# Fitting a nanobody to a HypC/HybG/HupF family chaperone

A protein surface made of nonpolar side chains and exposed loops poses a double problem: a binder must cover the greasy groups while supplying hydrogen-bond partners for the backbone it buries. Such a site occurs on our target, a bacterial hydrogenase formation chaperone of the HypC/HybG/HupF family, and the binder is a 123-residue nanobody. All structures and binding effects described here are computed estimates, and none has been tested by experiment.

Target sequence: MCMAIPSQIRSIDGVNATVECFGVSRVVNLMLLPEPAAVGDYVIVQAGGFAMEKLEPADALEALDYFARVLVEP

Starting nanobody: QVQLVESGGGLAKPGGSLRLSCVATGTTSRPPDMGWYRQAPGKDRELVAEIDIFGGTNYADSVKGRFTISRDDAKNAVYLQMSDLKSEDTAVYYCNIALLRRRGGRIYMYDYWGQGTRVTVSS

Folding the sequences together gives this model.
């Protein structure tokens, strides 16, 4: 399974959510999530704008910390 | 400075193939997202294909099954293999990458764009 950087849901409007990742907001589709989503949840968004999986907050924050350390130029 | 250099455009006949390349310089970071967009005269720029850092891909419906995006993180490059070209594919093609950068104690995602490479498909 491909996994993108975790994004946090900031608002939900029907089947769509506005998510934020490192200061960038995007609208994503929630139809493929296997469980209901809420504001504040962390999700993995694949290319194409579908949320594919919810993450537990601790796992999401650990992943965000990892990407911040390894993908940011020194 | 981060710079994107596209290459591989040109003239093709219907049914032909071209391979676009885009190389990012001025950064050692792996982009979380890379993609190809295109703009035909008189139209808005549209997504053609994108690929995330884990290899997940998304294609415009009009190119599915004909175009393949790939990335080579060792070269900081993204490629678009275009097959079965049609006159509708005529456009300027732009490379796009997203990078994480530190600014003011925070980390932000920024988009960078290439200068474009022209693809012309005509009989």
């Amino acid at each position: 399974m491909c996994m993108a950087i975790p994004s946090q849901i900031r608002s939900i409007d029907g089947v769509n959510a506005t998510v934020e990742c490192f200061g960038v907001s995007r609208v994503v589709n929630l139809m493929l999530l296997p469980e209901p989503a809420a504001v504040g949840d962390y999700v993995i968004v694949q290319a194409g704008g579908f949320a594919m999986e919810k993450l537990e907050p601790a796992d999401a924050l650990e992943a965000l910390d990892y990407f911040a350390r390894v993908l940011v130029e020194p | 400075q981060v710079q994107l250099v596209e290459s591989g455009g040109g003239l093709a006949k219907p049914g032909g193939s071209l391979r676009l390349s885009c190389v990012a310089t001025g950064t050692t970071s792996r982009p979380p997202d890379m993609g190809w967009y295109r703009q035909a005269p008189g139209k808005d720029r549209e997504l053609v294909a994108e690929i995330d850092i884990f290899g997940g891909t998304n294609y415009a419906d009009s190119v599915k099954g004909r175009f393949t995006i790939s990335r080579d993180d060792a070269k900081n490059a993204v490629y678009l293999q275009m097959s079965d070209l049609k006159s509708e594919d005529t456009a300027v093609y732009y490379c796009n990458i997203a990078l994480l950068r530190r600014r003011g104690g925070r980390i932000y995602m920024y988009d960078y764009w290439g200068q474009g490479t022209r693809v012309t498909v005509s009989s």

Residues are numbered sequentially along each chain, without an antibody numbering scheme. Mutations always refer to the binder. Each design is made from and compared with the working design, the best one so far.

## The nonpolar patch and the C-terminal tail

At the outset, the binder's CDR1 loop hydrogen-bonds to the backbone of target Leu71 and Glu73. CDR2 lies against target Ala4, Ala47 and Phe67, while CDR3 covers the loop around target Phe22 and reaches the tail.

The first design combines R30T, G55R and L100F, and is predicted to bind worse. In the starting complex, binder Leu100 sits among target Phe22, Phe67, Leu71 and Val72, whereas binder Arg30 and Gly55 make little or no contact. A rigid aromatic ring may fit this cluster less easily than leucine, but the variant has no reliable docked structure with which to check. The starting sequence remains the working design.

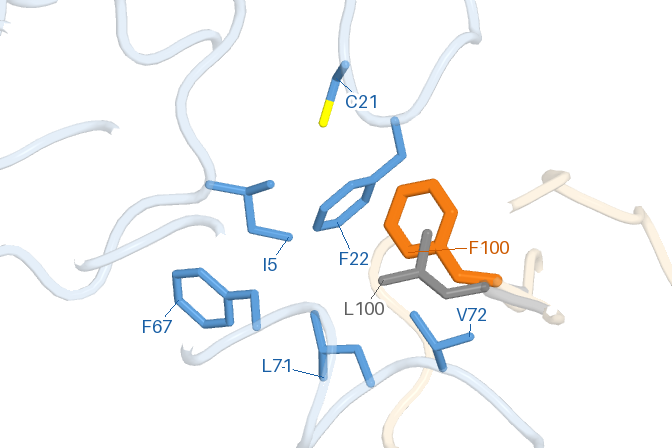
L100F near target Phe22, Phe67, Leu71 and Val72, with the old side chain in gray, the new one in orange and target residues in blue. In every panel, a dashed line is a polar contact in that particular model; a bond that most other predictions lack is treated as absent in the text.

With T27N, T28S and N58G, predicted binding is much stronger. In CDR1, Thr28 only grazed target Glu73, but Ser28 bonds to it through its own backbone and packs against target Pro74; position 27 stays peripheral. In CDR2, Gly58 gives up most of the asparagine's contact with target Ala47. Smaller side chains may let both loops settle better, although the individual contributions are unknown. This becomes the working design.

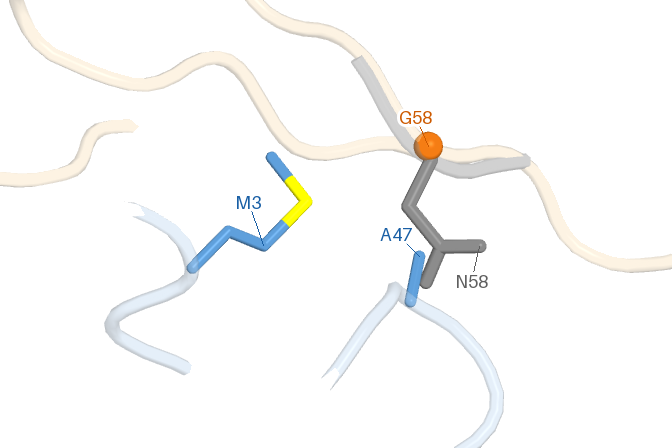
N58G beside target Met3 and Ala47, with the old binder laid onto the new pose.

G26D, S28L and I107L together are predicted to weaken binding greatly, and are discarded. No dependable pose emerges, so only the old contacts offer clues. Leu28 puts bulk where serine meets the tail, and Asp26 brings negative charge near target Glu73. Leu107 shifts the branch point of a CDR3 side chain that rests on target Phe22, Ala68 and Val72.

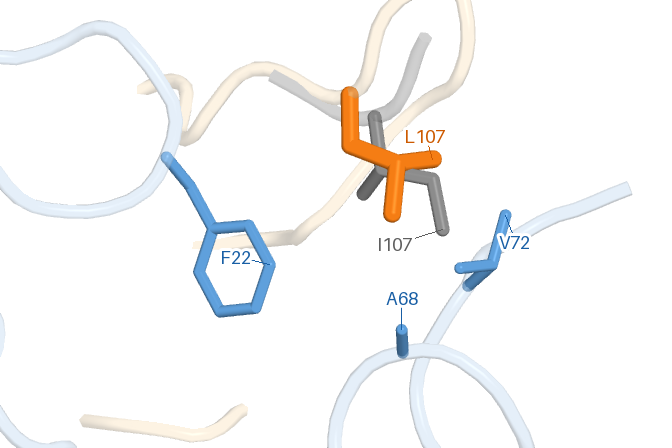
I107L beside target Phe22, Ala68 and Val72.

The pair P32R and G58S is also predicted to bind far worse and is not kept. Binder Pro32 packs on target Ile5, while Gly58 lies just within reach of target Met3 and Ala47. Arginine would remove proline's backbone restraint and put a charge against a nonpolar surface, a plausible cause that the uncertain model cannot confirm.

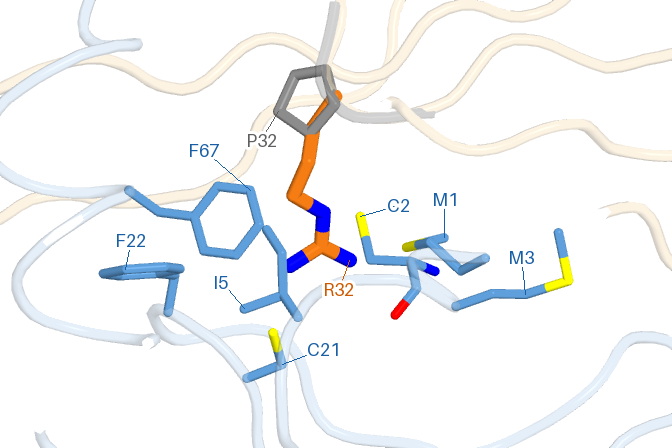
P32R near target Met3, Ile5 and Phe67, with the variant laid onto the earlier design's pose.

For F54M, G56S and I107L, predicted binding is sharply reduced, and the working design stands. The binder's Phe54 ring covers target Ala4 and Phe67, a contact that flexible methionine may reproduce poorly; Gly56 merely brushes target Met3. Again no clear pose forms. I107L appears in two such designs, which casts suspicion on it without isolating it.

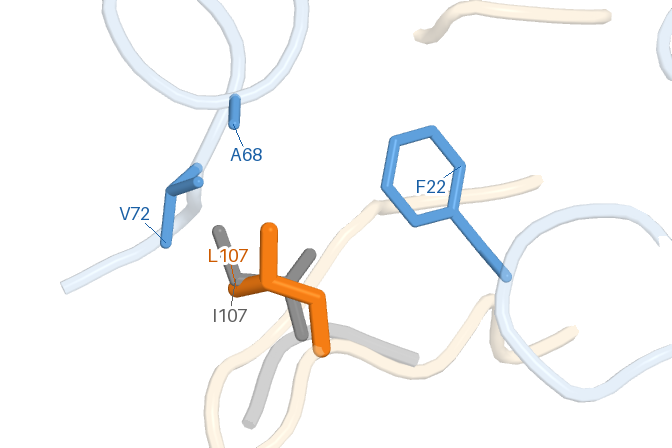
I107L with target Phe22, Ala68 and Val72.

## The N-terminus and the neighboring loop

The CDR3 mutations R101K, M109Y and D111E are expected to enhance affinity. Binder Met109 packed on target Cys2, Cys21 and Val24. Tyr109 keeps the backbone-to-backbone bond with target Phe22, packs on target Met1, Cys2, Ile5 and Val24, and adds a hydrogen bond to the Cys2 backbone. Tyrosine seems suited to this spot because its ring covers nonpolar groups while its hydroxyl meets the main chain.

Nearby, binder Asp33 gains bonds to the backbone of target Cys2 and Met3. Lys101 rests on target Glu73 as arginine did, and Glu111 only skims target Met1. All three mutations enter the working design.

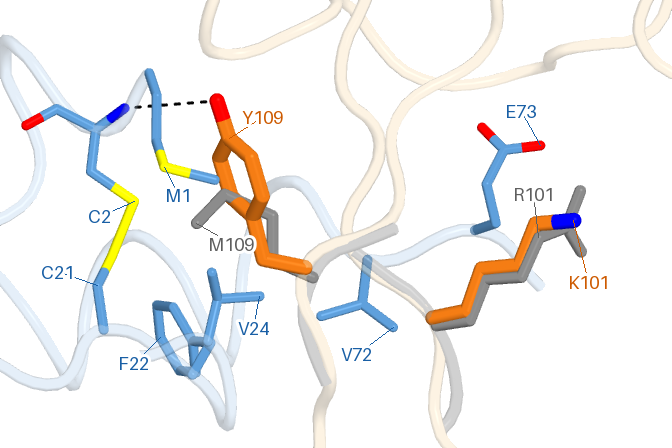
M109Y and R101K with target Met1, Cys2, Phe22, Val24 and Glu73.

Adding Y108Q and Y110E is predicted to strengthen binding, and both are carried forward. Binder Tyr108 simply lay against target Gly23; Gln108 keeps that contact and hydrogen-bonds to its backbone. Glycine leaves its main chain accessible, so an amide is a reasonable partner. Binder Tyr109 also gains packing on target Phe22. Position 110 has no persistent contact before or after, so any contribution from it is unexplained.

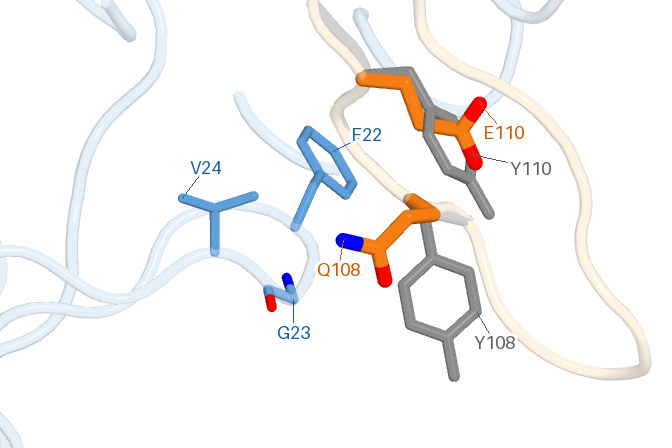
Y108Q and Y110E near target Phe22, Gly23 and Val24.

A design with S28G, I51R and G58L is predicted to bind much worse and is set aside. Gly28 retains the backbone bond to target Glu73 but loses target Pro74, and Arg51 loses isoleucine's light touch on target Met3. Leu58 actually gains packing, on target Met3, Gln46 and Ala47. Added contact therefore does not guarantee improvement, and here it may be outweighed by a looser CDR1 or a poorly accommodated arginine.

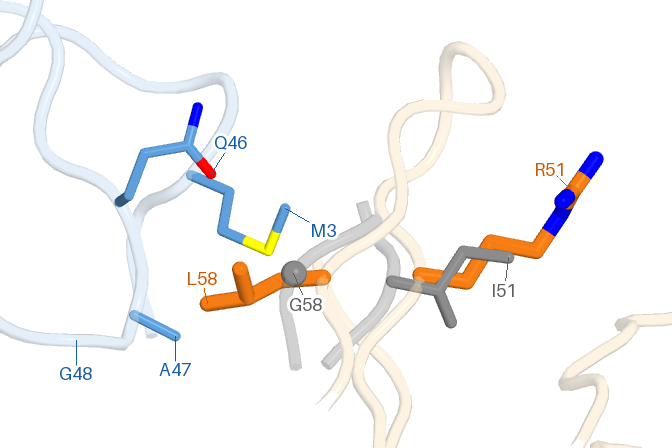
G58L and I51R near target Met3, Gln46 and Ala47.

N27T, G58N and Y109F are expected to reduce affinity greatly, leaving the working design as it is. Two of these restore starting residues, while Phe109 lacks the hydroxyl that bonds to the backbone of target Cys2. That loss is a likely contributor, though the variant cannot be placed with confidence.

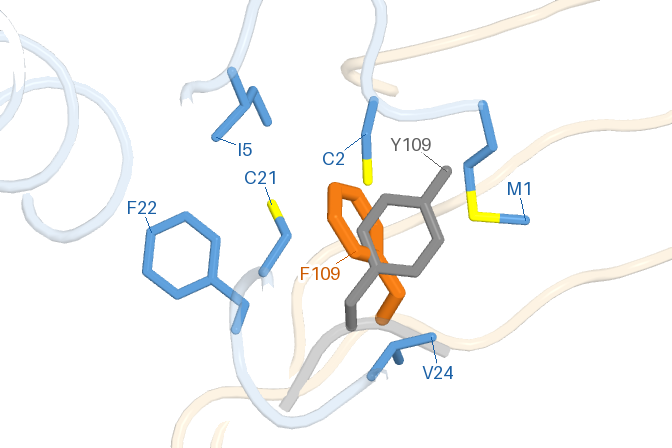
Y109F among target Met1, Cys2, Ile5, Phe22 and Val24.

## Both sides of the tail

With S29R, T57A and R102Y, predicted binding is improved. Arg29 gives up serine's side-chain hydrogen bonds but keeps the backbone bond to target Glu73, and packs on both Glu73 and Leu71. Its positive charge may suit the acidic tail, although no salt bridge is seen. From CDR3, Tyr102 packs on target Val72, which arginine scarcely reached. Position 57 remains marginal.

These gains apparently offset lost contacts between binder Leu100 and target Phe67, and between binder Tyr109 and target Ile5. The variant becomes the working design.

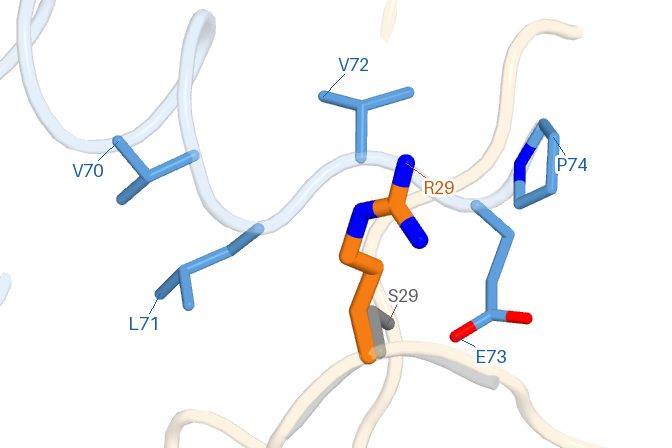
S29R beside target Leu71, Val72, Glu73 and Pro74.

Combining N27T, R30I and Y109F makes predicted binding far weaker, and none is retained. Binder positions 27 and 30 were only at the fringe of the tail, so the missing bond to target Cys2 is again an attractive explanation. However, there is no trustworthy pose, and both designs containing Y109F also contain N27T.

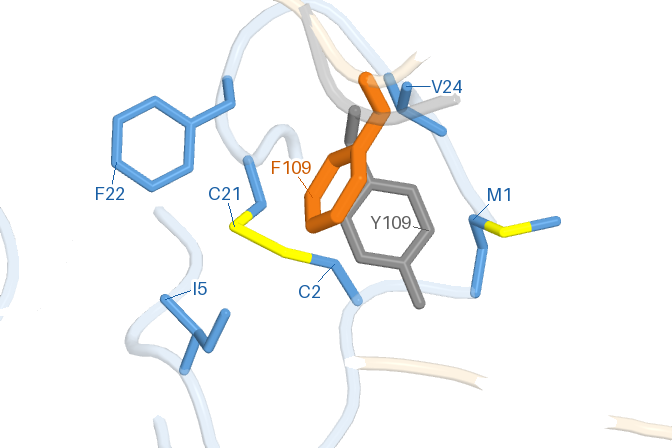
Y109F with target Met1, Cys2, Phe22 and Val24.

The set S28V, R30K and I53L is predicted to bind much worse and is dropped. Lys30 packs more fully on target Leu71 than arginine did, and Leu53 adds target Phe67 to isoleucine's contact with Leu71. But Val28 loses both target Glu73 and Pro74, and binder Leu99 also parts from Glu73. Valine is branched like the original threonine, suggesting that such a shape hinders close approach to the tail.

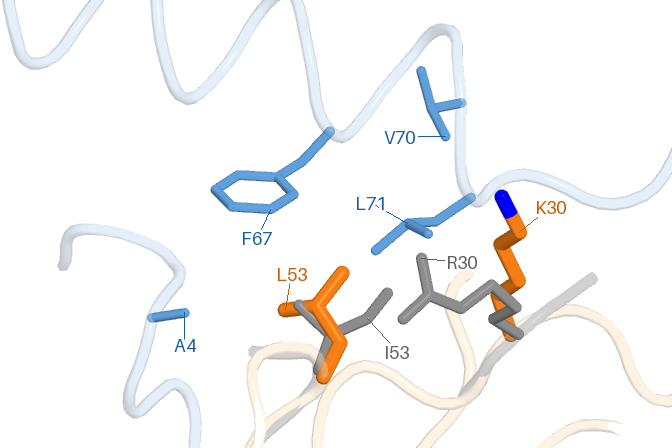
I53L and R30K near target Phe67, Val70 and Leu71.

R30T, F54V and L100F are predicted to weaken binding considerably, so the working design is unchanged. Phe100 keeps leucine's contacts and adds target Cys2, while Thr30 stays peripheral. Val54 still meets target Ala4 but no longer reaches Phe67. Although binder Tyr102 gains contacts with the tail, binder Ser28, Pro32 and Glu50 lose theirs with target Pro74, Ile5 and Met1, respectively. A smaller residue at 54 and a larger one at 100 may together unseat the nanobody.

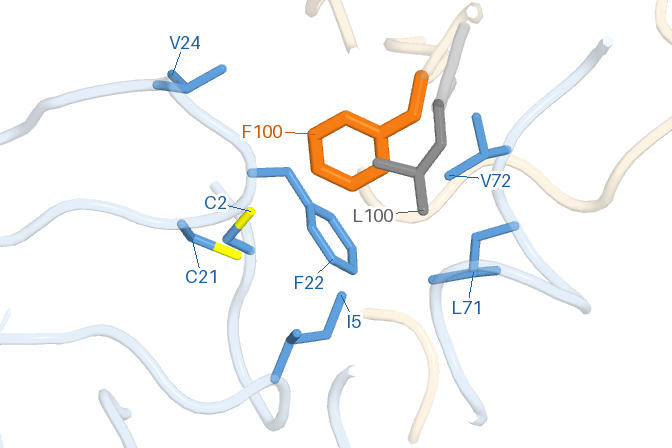
L100F among target Cys2, Phe22, Leu71 and Val72.

## Polar contacts around the nonpolar patch

R29S, K101R and Y109M restore three starting residues, and the result is predicted to bind worse. Ser29 recovers its hydrogen bonds to the tail, and Arg101 packs on target Glu73 just as lysine does. Met109 holds the backbone pairing with target Phe22 but loses packing on that residue and all contact with target Cys2. This fits a useful role for tyrosine without proving it, and the reversions are not adopted.

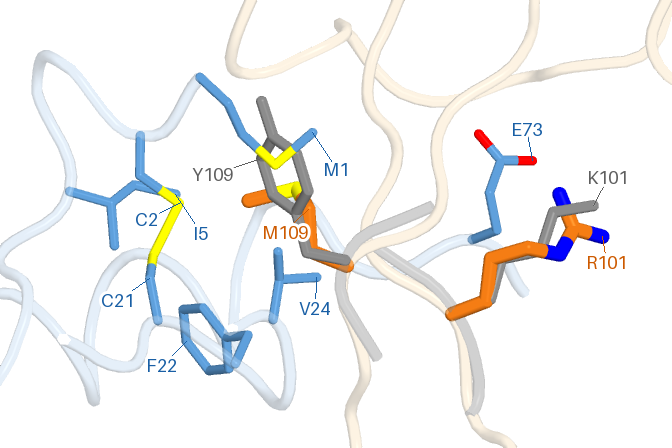
Y109M and K101R with target Met1, Cys2, Phe22, Val24 and Glu73.

With N27G, R29E and E50T, predicted binding is greatly reduced, and the working design stays. Glu29 would place a negative charge beside target Glu73. Threonine is probably too short to replace binder Glu50, which bonds to the backbone of target Met1 and packs on Met3. Both explanations are tentative because no convincing complex is obtained.

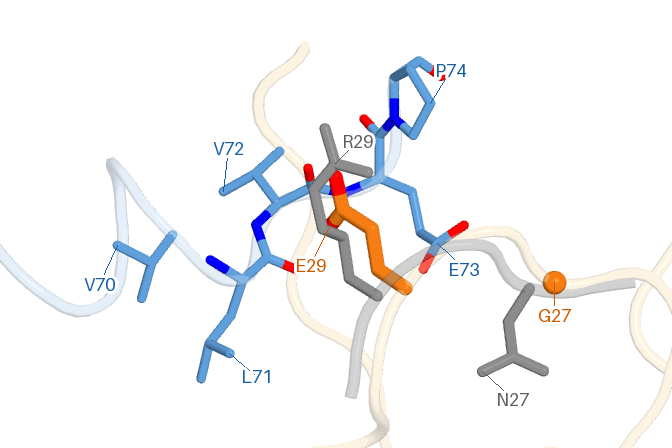
R29E and N27G near target Leu71, Glu73 and Pro74, with the variant laid onto the earlier design's pose.

P32L, D33F and F54Y are expected to reduce affinity sharply and are likewise left out. Phe33 cannot make aspartate's side-chain bonds to the backbone of target Cys2 and Met3. Leu32 enlarges a residue fitted against target Ile5 and Leu71, and Tyr54 adds a hydroxyl near nonpolar target Ala4 and Phe67. With the pose unresolved, these effects cannot be separated.

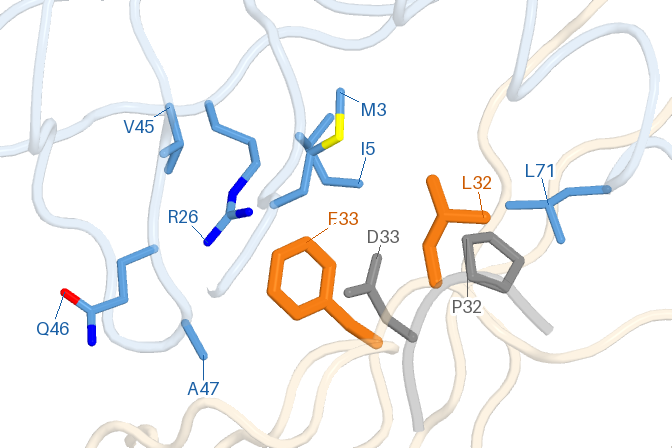
D33F and P32L near target Met3, Ile5, Ala47 and Leu71.

## The interface as a whole

The best design carries T27N, T28S, S29R, T57A, N58G, R101K, R102Y, Y108Q, M109Y, Y110E and D111E. It is predicted to bind far better than the starting nanobody, and its interface is modeled with confidence.

Final nanobody: QVQLVESGGGLAKPGGSLRLSCVATGNSRRPPDMGWYRQAPGKDRELVAEIDIFGGAGYADSVKGRFTISRDDAKNAVYLQMSDLKSEDTAVYYCNIALLKYRGGRIQYEEYWGQGTRVTVSS

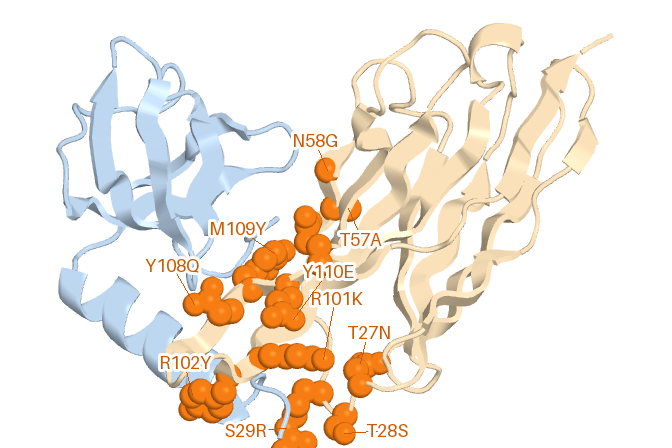
The final complex, with the target in pale blue, the binder in pale orange and side chains that differ from the start as orange spheres.

The predictions favor a close-fitting nonpolar center. Binder Pro32, Ile53, Phe54, Leu100 and Ile107 together cover target Ala4, Ile5, Phe22, Phe67, Ala68, Leu71 and Val72, and no design that alters them improves predicted binding.

Around that center, they favor partners for the target's exposed backbone: acidic side chains at binder positions 33 and 50 and tyrosine at 109 for the N-terminus, with glutamine at 108 for target Gly23. Along the tail, the preferred combination is a small serine at 28, basic residues at 29 and 101, and an aromatic ring at 102, while glycine is favored at 58 in CDR2.

The changes to avoid appear to be bulk or branching at 28, negative charge close to target Glu73, reshaping of the nonpolar center, and removal of the groups that bond to the N-terminus. Because every design changes several residues, these preferences are better supported in combination than one at a time.